# Recognition of a Tropheryma whipplei DUF3145 protein by a minibinder

The target is a DUF3145 domain-containing protein from Tropheryma whipplei, and the sequence used here may represent one domain of it. Its binding site combines helix, loop and strand residues, with aromatic side chains lying among charged ones. The binder is an 85-residue miniprotein. All structures and binding effects described here are inferred by computation, and none has been observed experimentally.

Target sequence: MGVSVVLPVSGYVFIHSAPRFLCTHLSWAVSSVLSKRVDLAWTCQPFLAGTYRSVYRWVSDKPGTGAALAAVLRSWDNIRFEVTENCTADNDGARWLYTPELGIHYAQTDSAGNIVLTENRLQDILTRCEGNFSSVRREINFCLGNAWDEQLEPYRSSAGYAYA

Starting binder: MNPSDLSRTEFVAVRRAGPFAIELRRRLDVPPRDGRRAYAVIIRELEGADPLTVRFNIDAATDDDAFDFAVRVVESILEDRREAQ

This is the structural model for those sequences.
């Protein structure tokens, strides 16, 4: 034992909506990535009747665990999820968002959890948009994940519906 | 990679599992690796006023292993319906 103590990584899995019949399969998928038994705790998702949500804080001795979690979760087209991996002294942080409508979004994050856009991404946007500010703004917002955040926000809120 | 996108897949087979049909397709956009293949799975309810469709991707060693996983998903659907009563 021991080496994992040097660079533990942590993060969250948010499953914002999943149908009831998938809940056990999603727990198994998360358990497989983390190499330990994880029984996700499910509560009703009031924004979408018949679906459930879960939040799980994970810890791993391997950087890149967040990518592996996102990869297994994105296998399903009818769930909504968010995965975060906190940065460490040696590795960048990351955030993955998924909705059925938009698919997967990935971004690097800093130690405070802010989305980071690299110099190369910004330069590519400026080149492709050729000075059209509306296009630049739209591309930047997309890279920041704003379209995904807009779709996910009602699922994150604790609205008091009997049904969603 | 989106489970809804079947444009880069090839049909393998359809098998019945109770009130559902399981369609298995191989993903052509992902080469086999480490003895496993990428599959797309479509589970369709055969009858009913509002038939359920479930789509997902999985990696499996054989076509039969992929079908076995899909059958377990069907079993989860049926168990969920029984518990809802």
């Amino acid at each position: 034992m021991g080496v994992s103590v040097v660079l533990p990584v942590s993060g969250y899995v948010f499953i914002h909506s999943a149908p009831r019949f998938l809940c056990t399969h999603l727990s198994w998928a998360v358990s497989s990535v983390l190499s330990k038994r994880v029984d996700l705790a499910w509560t009703c998702q009031p924004f979408l009747a018949g679906t459930y949500r879960s939040v799980y804080r994970w810890v791993s001795d391997k950087p890149g665990t967040g990518a592996a979690l996102a990869a297994v979760l994105r296998s399903w087209d009818n769930i909504r999820f968010e995965v975060t991996e906190n940065c460490t002294a040696d590795n960048d942080g990351a955030r993955w968002l998924y909705t059925p409508e938009l698919g997967i979004h990935y971004a690097q994050t800093d130690s405070a959890g802010n989305i980071v856009l690299t110099e190369n991404r910004l330069q590519d946007i400026l080149t492709r948009c050729e000075g059209n500010f509306s296009s630049v703004r739209r591309e930047i917002n997309f890279c920041l994940g704003n379209a995904w955040d807009e779709q996910l926000e009602p699922y994150r809120s604790s609205a008091g519906y009997a049904y969603a | 990679m989106n489970p809804s996108d079947l444009s880069r897949t090839e049909f393998v087979a359809v098998r019945r599992a109770g009130p559902f049909a399981i369609e298995l397709r191989r993903r052509l956009d992902v080469p086999p690796r480490d003895g496993r293949r990428a599959y797309a799975v479509i589970i369709r309810e055969l009858e009913g006023a509002d038939p359920l469709t479930v789509r997902f991707n999985i990696d499996a060693a054989t076509d039969d292993d992929a079908f076995d996983f899909a059958v377990r998903v069907v079993e989860s659907i049926l168990e969920d319906r029984r518990e809802a009563q």

At the outset, the binder's first helix runs past target Arg20, Phe21 and His25. Its fourth strand reaches Phe21, Ser75 and Trp76, and its N-terminal loop lies against the stretch from Ser75 to Asp77. Each mutant is made from, and compared with, the best design so far, called the incumbent.

## 1. Methionine 1 to glutamine

Binder Met1, at the tip of the N-terminal loop, only grazes target Arg74. Its replacement by glutamine is predicted to be harmless but no improvement, and the starting design remains the incumbent. Gln1 brushes the arginine just as lightly, which suggests that neither side chain contributes much.

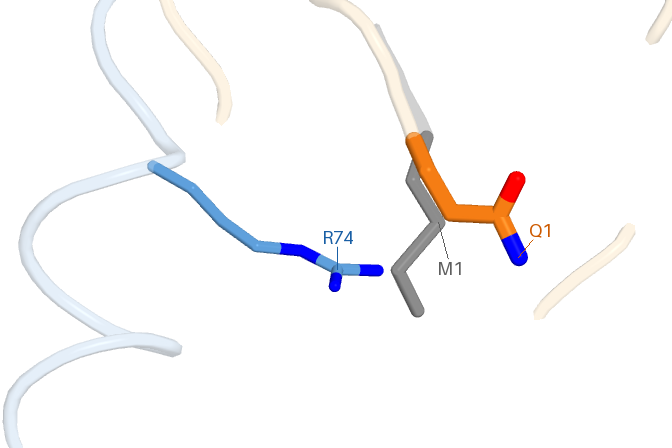
Methionine 1 to glutamine beside target Arg74, with the old side chain in gray, the new one in orange and the target in blue. Here and below, any dashes link polar atoms that lie close in one sampled model; a bond that most other predictions lack is treated as absent in the text.

## 2. Asparagine 57 to tryptophan

In the binder's fourth strand, Asn57 forms a backbone-to-backbone hydrogen bond with target Ser75. The tryptophan mutant is predicted to bind better and becomes the incumbent.

Trp57 keeps that bond and also packs against Ser75, so the broad indole probably adds buried surface to an existing backbone pairing. Contacts appear elsewhere too: binder Met1 makes a backbone hydrogen bond to target Arg74, binder Asn2 meets target Tyr98, and binder Leu52 meets target Phe21.

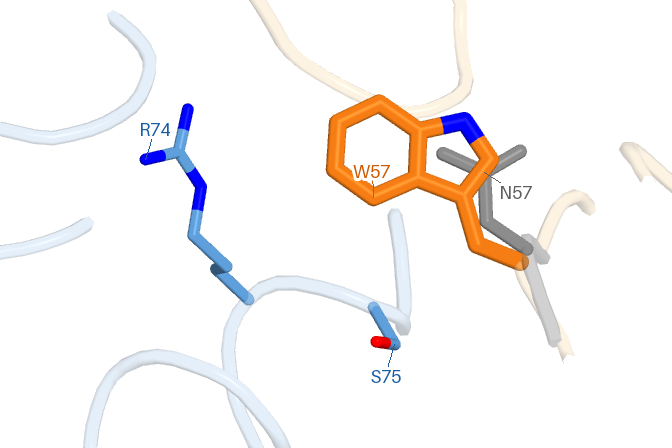
Asparagine 57 to tryptophan, with target Arg74 and Ser75.

## 3. Valine 73 to phenylalanine

Binder Val73 projects from the first helix onto target Phe21. Phenylalanine here is predicted to be very harmful, and the incumbent stands. The mutant yields no reliable model of the complex, so its contacts cannot be read. Plausibly, a space that suits valine cannot accommodate an aromatic ring.

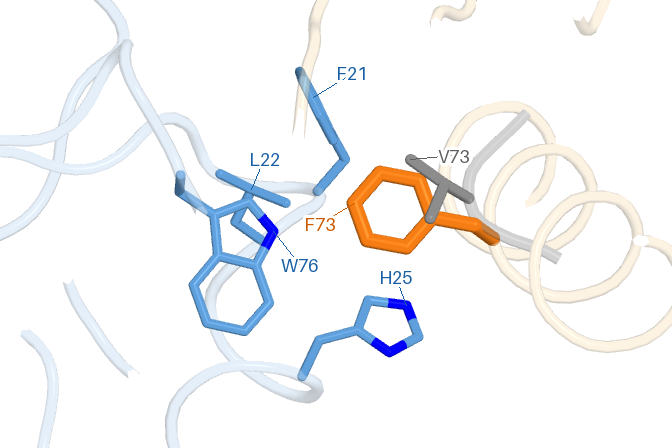
Valine 73 to phenylalanine, with target Phe21, Leu22, His25 and Trp76.

## 4. Tyrosine 39 to phenylalanine and valine 71 to alanine

Neither binder Tyr39, in the third strand, nor Val71, in the first helix, has a lasting contact with the target. Together the replacements are predicted to be helpful, and both pass into the new incumbent.

The new residues also stay clear of the target, so contacts do not explain the gain. Removing a hydroxyl and shortening a helical side chain may adjust the binder's own packing, but neither replacement can be credited separately.

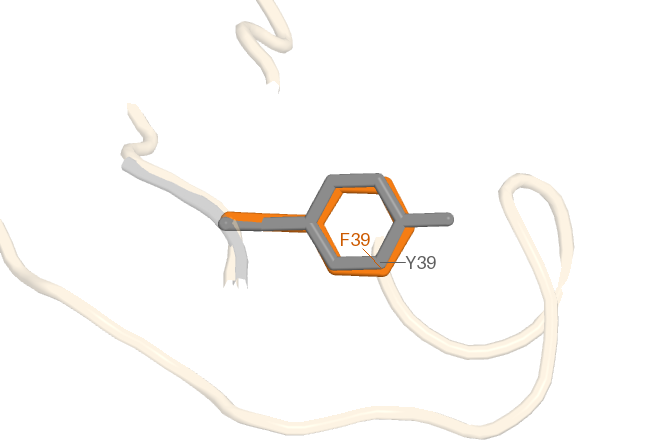
Tyrosine 39 to phenylalanine, with no target residue near enough to be drawn.

## 5. Proline 3 to tyrosine and arginine 72 to glutamine

Pro3, in the binder's N-terminal loop, rests against target Ser75, Trp76 and Asp77, while binder Arg72, in the first helix, skims target His25. The double mutant is predicted to bind far worse and is set aside.

Tyr3 retains only Asp77, and Gln72 lightly touches target His25 and Trp28. Binder Met1 loses its bond to Arg74, and binder Asn2 loses both its packing on Tyr98 and a hydrogen bond to the backbone of target Pro100. This pattern suggests a displaced loop, although the glutamine may share responsibility.

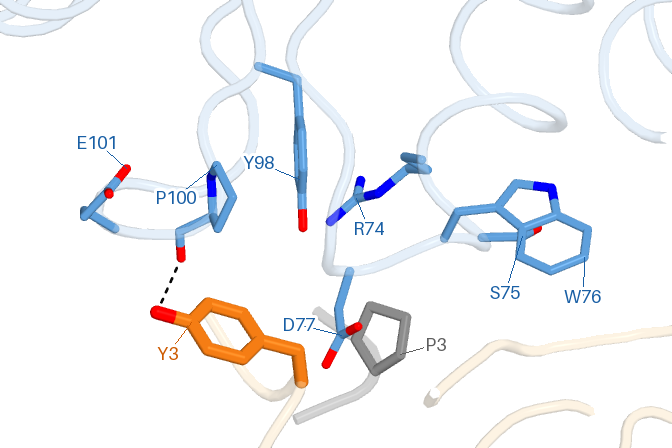
Proline 3 to tyrosine, with target Arg74 through Asp77, Tyr98, Pro100 and Glu101.

## 6. Valine 73 to proline

This replacement again concerns the helical binder valine that lies on target Phe21. Proline is predicted to be severely harmful and is not kept. No dependable bound arrangement emerges. Proline lacks the amide hydrogen needed for helical hydrogen bonding, so it may distort the helix as well as change the shape presented to Phe21.

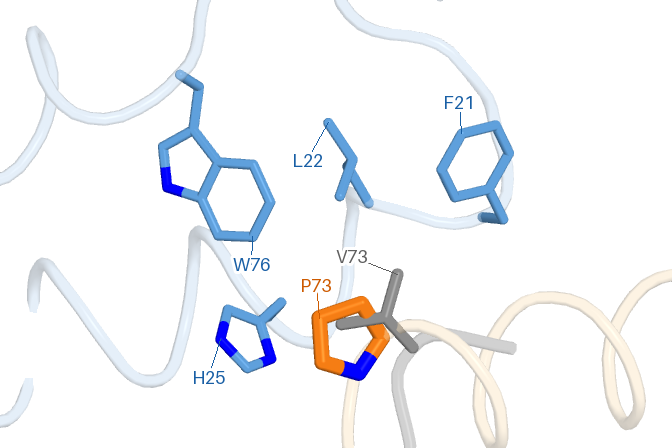
Valine 73 to proline, with target Phe21, Leu22, His25 and Trp76.

## 7. Valine 41 to alanine

Val41 belongs to the binder's third strand and makes no persistent contact with the target. With alanine in its place, the design is predicted to bind better and takes over as the incumbent. Ala41 makes no such contact either, leaving the improvement without a direct explanation. The smaller side chain might let the binder's sheet and helix settle together more favorably.

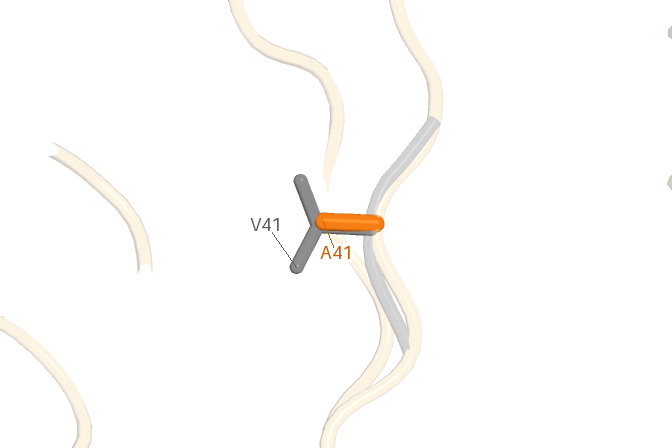
Valine 41 to alanine, with no target residue within drawing range.

## 8. Phenylalanine 56 to tyrosine

From the fourth strand, binder Phe56 packs against target Trp76. Adding a hydroxyl to its ring is predicted to be harmful, so phenylalanine stays.

Tyr56 still meets Trp76, and binder Val54 now reaches it too, so the decline does not reflect lost contacts. The spot may favor a wholly nonpolar ring, since a hydroxyl is costly to bury without a hydrogen-bonding partner.

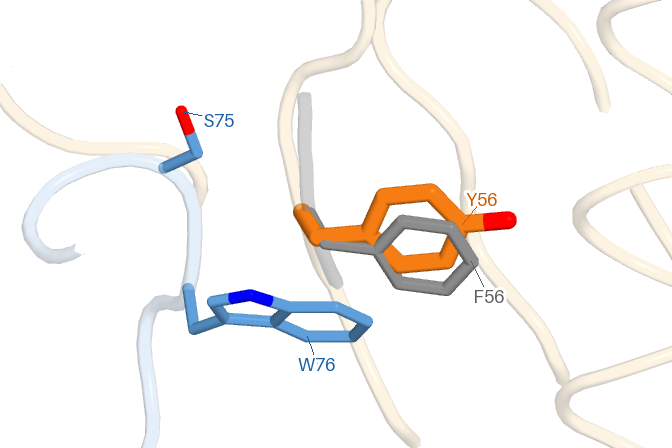
Phenylalanine 56 to tyrosine, with target Ser75 and Trp76.

## 9. Isoleucine 77 to valine

Binder Ile77, a helical turn beyond Val73, also lies against target Phe21. The valine mutant is predicted to bind about as well, and the incumbent is unchanged. Val77 preserves the contact, implying that isoleucine's extra carbon is dispensable.

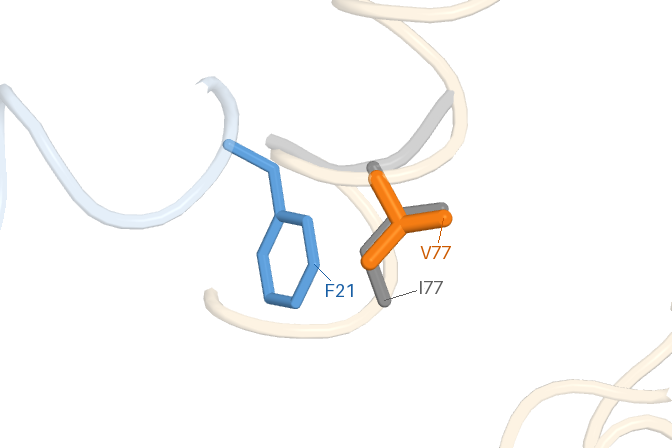
Isoleucine 77 to valine, with target Phe21.

## 10. Glutamate 83 to proline

Near the end of the binder's helix, Glu83 forms a salt bridge with target Arg20. Proline proves harmless in the prediction, though without a gain it is not adopted.

Pro83 has no regular contact with the target. The lost salt bridge is probably worth little because water competes for exposed charges, and a proline so near the terminus has little helix left to disrupt.

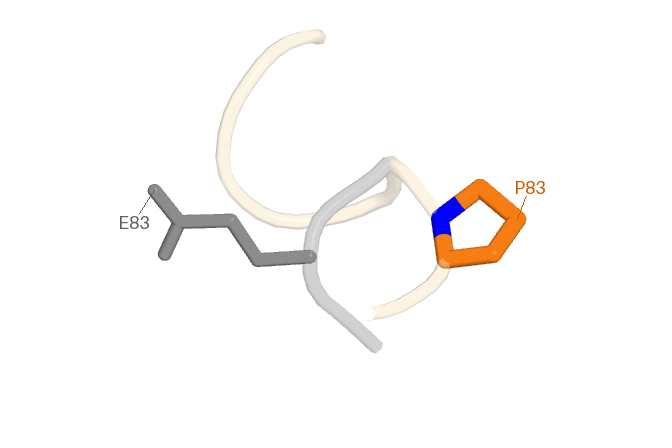
Glutamate 83 to proline, with the old binder superimposed on the new pose and no target residue close enough to be drawn.

## 11. Proline 3 to methionine

Here binder Pro3, which lies against target Ser75, Trp76 and Asp77, is replaced on its own. The mutant is predicted to bind much worse, and proline is retained.

Like tyrosine before it, Met3 touches only Asp77. Binder Arg55 also loses its packing and its backbone-to-backbone hydrogen bond with that aspartate. Proline's compact, rigid ring seems to seat the loop in a way that neither larger side chain reproduces, and it may help the nearby strand stay paired with the target.

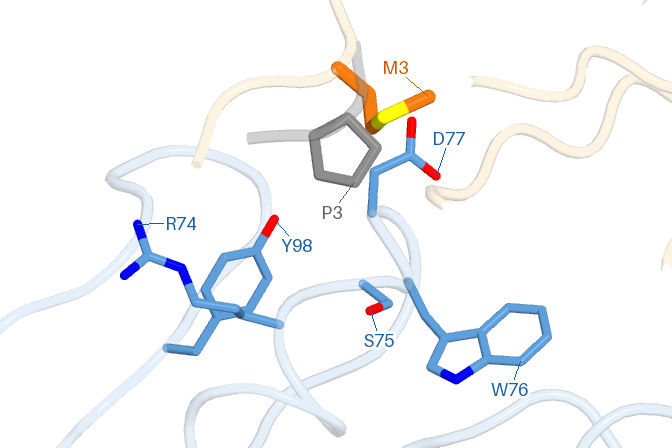
Proline 3 to methionine, with target Arg74 through Asp77 and Tyr98.

## 12. Glutamate 83 to alanine

Binder Glu83, the salt-bridge partner of target Arg20, is now cut back to a methyl side chain. The replacement is predicted to be harmless, with no advantage over the incumbent, which stays. Ala83 makes no sustained contact with the target. Since alanine and proline behave alike despite very different helical preferences, this ion pair appears expendable.

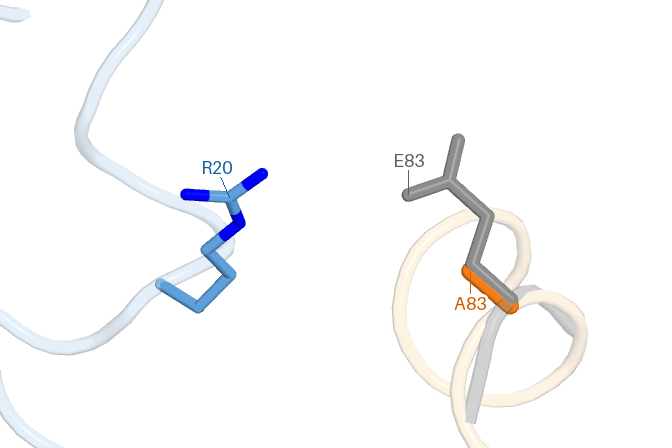
Glutamate 83 to alanine, with target Arg20.

## 13. Valine 73 to leucine

In the present incumbent, binder Val73 touches both Phe21 and Trp76 of the target. Leucine is predicted to be strongly harmful and is rejected.

Leu73 keeps both contacts and extends to target His25, but binder Ser76 no longer packs against Phe21. The longer side chain may prop the helix away from the target. Taken with phenylalanine and proline, this points to a close requirement for valine's size and shape.

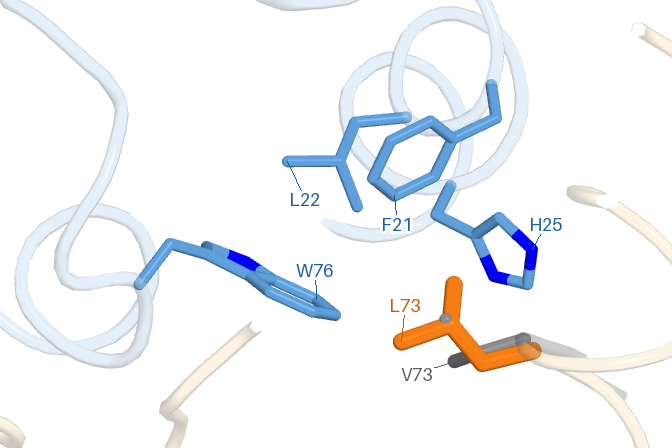
Valine 73 to leucine, with target Phe21, Leu22, His25 and Trp76.

## 14. Valine 54 to threonine

Val54, in the binder's fourth strand, contacts target Phe21. Threonine has nearly the same shape, with a hydroxyl in place of one methyl group. The mutant is predicted to bind worse and is not carried forward.

Thr54 stays on Phe21 and gains a hydrogen bond to target Asn78. That bond apparently fails to repay the cost of drawing a hydroxyl out of water and placing it beside a nonpolar ring.

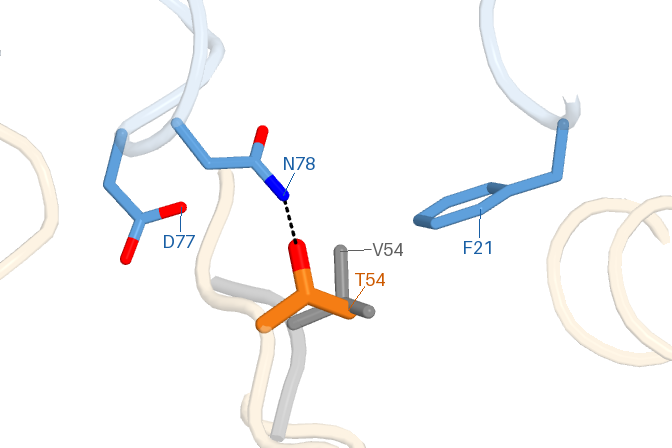
Valine 54 to threonine, with target Phe21, Asp77 and Asn78.

## 15. Methionine 1 to glutamate and phenylalanine 56 to leucine

Binder Met1 makes a backbone hydrogen bond to target Arg74, and binder Phe56 lies against target Trp76. In combination, the replacements are predicted to be harmful, and the incumbent holds.

Glu1 keeps the backbone bond and adds a salt bridge to Arg74, while Leu56 still touches Trp76. Leucine may cover the indole less well than a flat ring does. The earlier tolerance of glutamine at position 1 fits that reading, but neither replacement is tested alone.

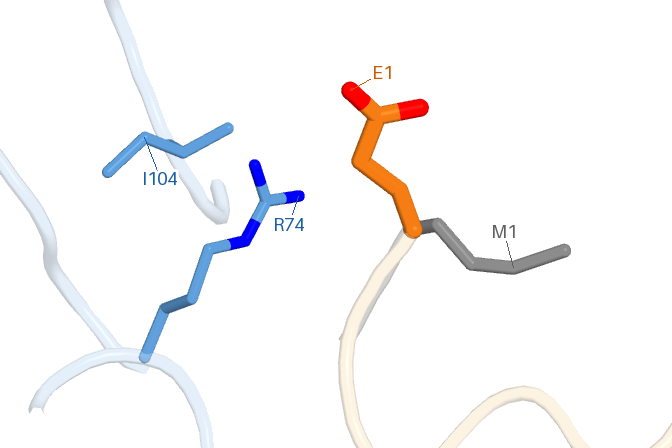
Methionine 1 to glutamate, with target Arg74 and Ile104.

## 16. Phenylalanine 56 to methionine and phenylalanine 69 to leucine

Binder Phe56, from the strand, and Phe69, from the helix, converge on target Trp76. Replacing both gives a mutant predicted to bind far worse, and neither change is kept.

Met56 still reaches Trp76, but Leu69 has no stable contact with the target. The binder also loses the Met1 bond to Arg74, the packing of Pro3 on Ser75, and that of its Ser76 on Phe21. Removing both rings probably loosens the whole interface, though their separate shares are unknown.

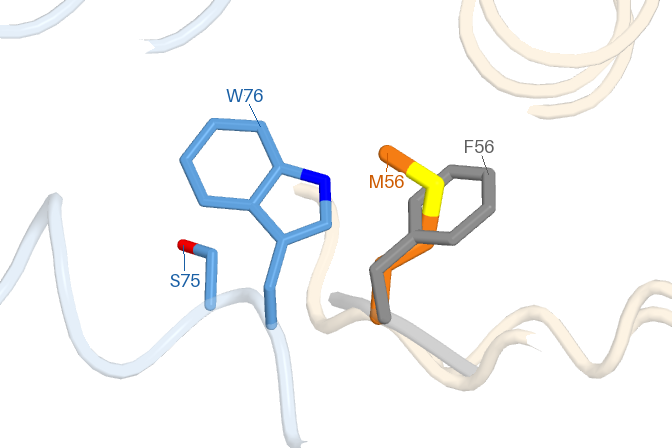
Phenylalanine 56 to methionine, with target Ser75 and Trp76.

## The resulting design

The best design overall is mutant 7, which carries tyrosine 39 to phenylalanine, valine 41 to alanine, asparagine 57 to tryptophan and valine 71 to alanine. It is predicted to bind far better than the starting design, with a confidently modelled interface.

Final binder: MNPSDLSRTEFVAVRRAGPFAIELRRRLDVPPRDGRRAFAAIIRELEGADPLTVRFWIDAATDDDAFDFAARVVESILEDRREAQ

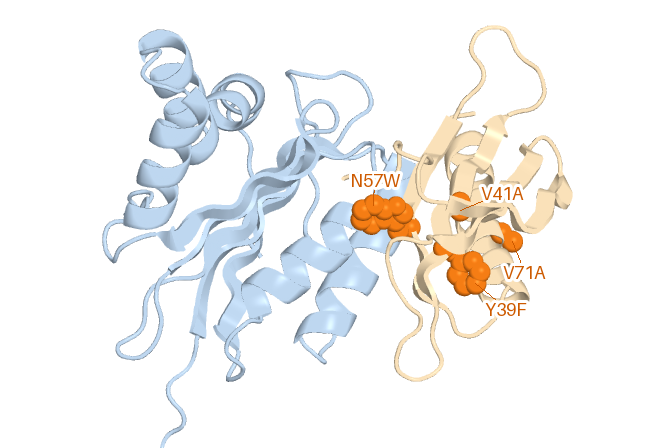
The final complex, with the target in pale blue, the binder in pale orange and side chains that differ from the start as orange spheres.

## What the target asks of a binder

The predictions favor closely fitted, nonpolar side chains around target Phe21 and Trp76. Binder Val73 touches both and tolerates none of the replacements tried. Phe21 is further covered by valine at binder position 54 and by isoleucine or valine at 77. Trp76 is best served by phenylalanine at 56 and 69, although position 69 is varied only in combination.

Along target Arg74 to Asp77, the models favor backbone hydrogen bonds from binder residues 1, 55 and 57, with a compact proline at 3 and the broad surface of tryptophan at 57. Binder Ser76 hydrogen-bonds to target His25, and binder Asp80 and Arg55 form salt bridges with target Arg20 and Asp77, respectively, but these side chains are untested. The charge at position 83 appears optional. Away from the interface, the predictions favor alanine at 41 and the combination of Phe39 and Ala71.

The changes to avoid, on this computed evidence, are extra bulk or proline at 73, large side chains at 3, hydroxyls at 54 or 56, and loss of both aromatic rings facing Trp76. At this site, an added hydrogen bond or salt bridge does not ensure better predicted binding, and preserving the nonpolar fit appears to matter more.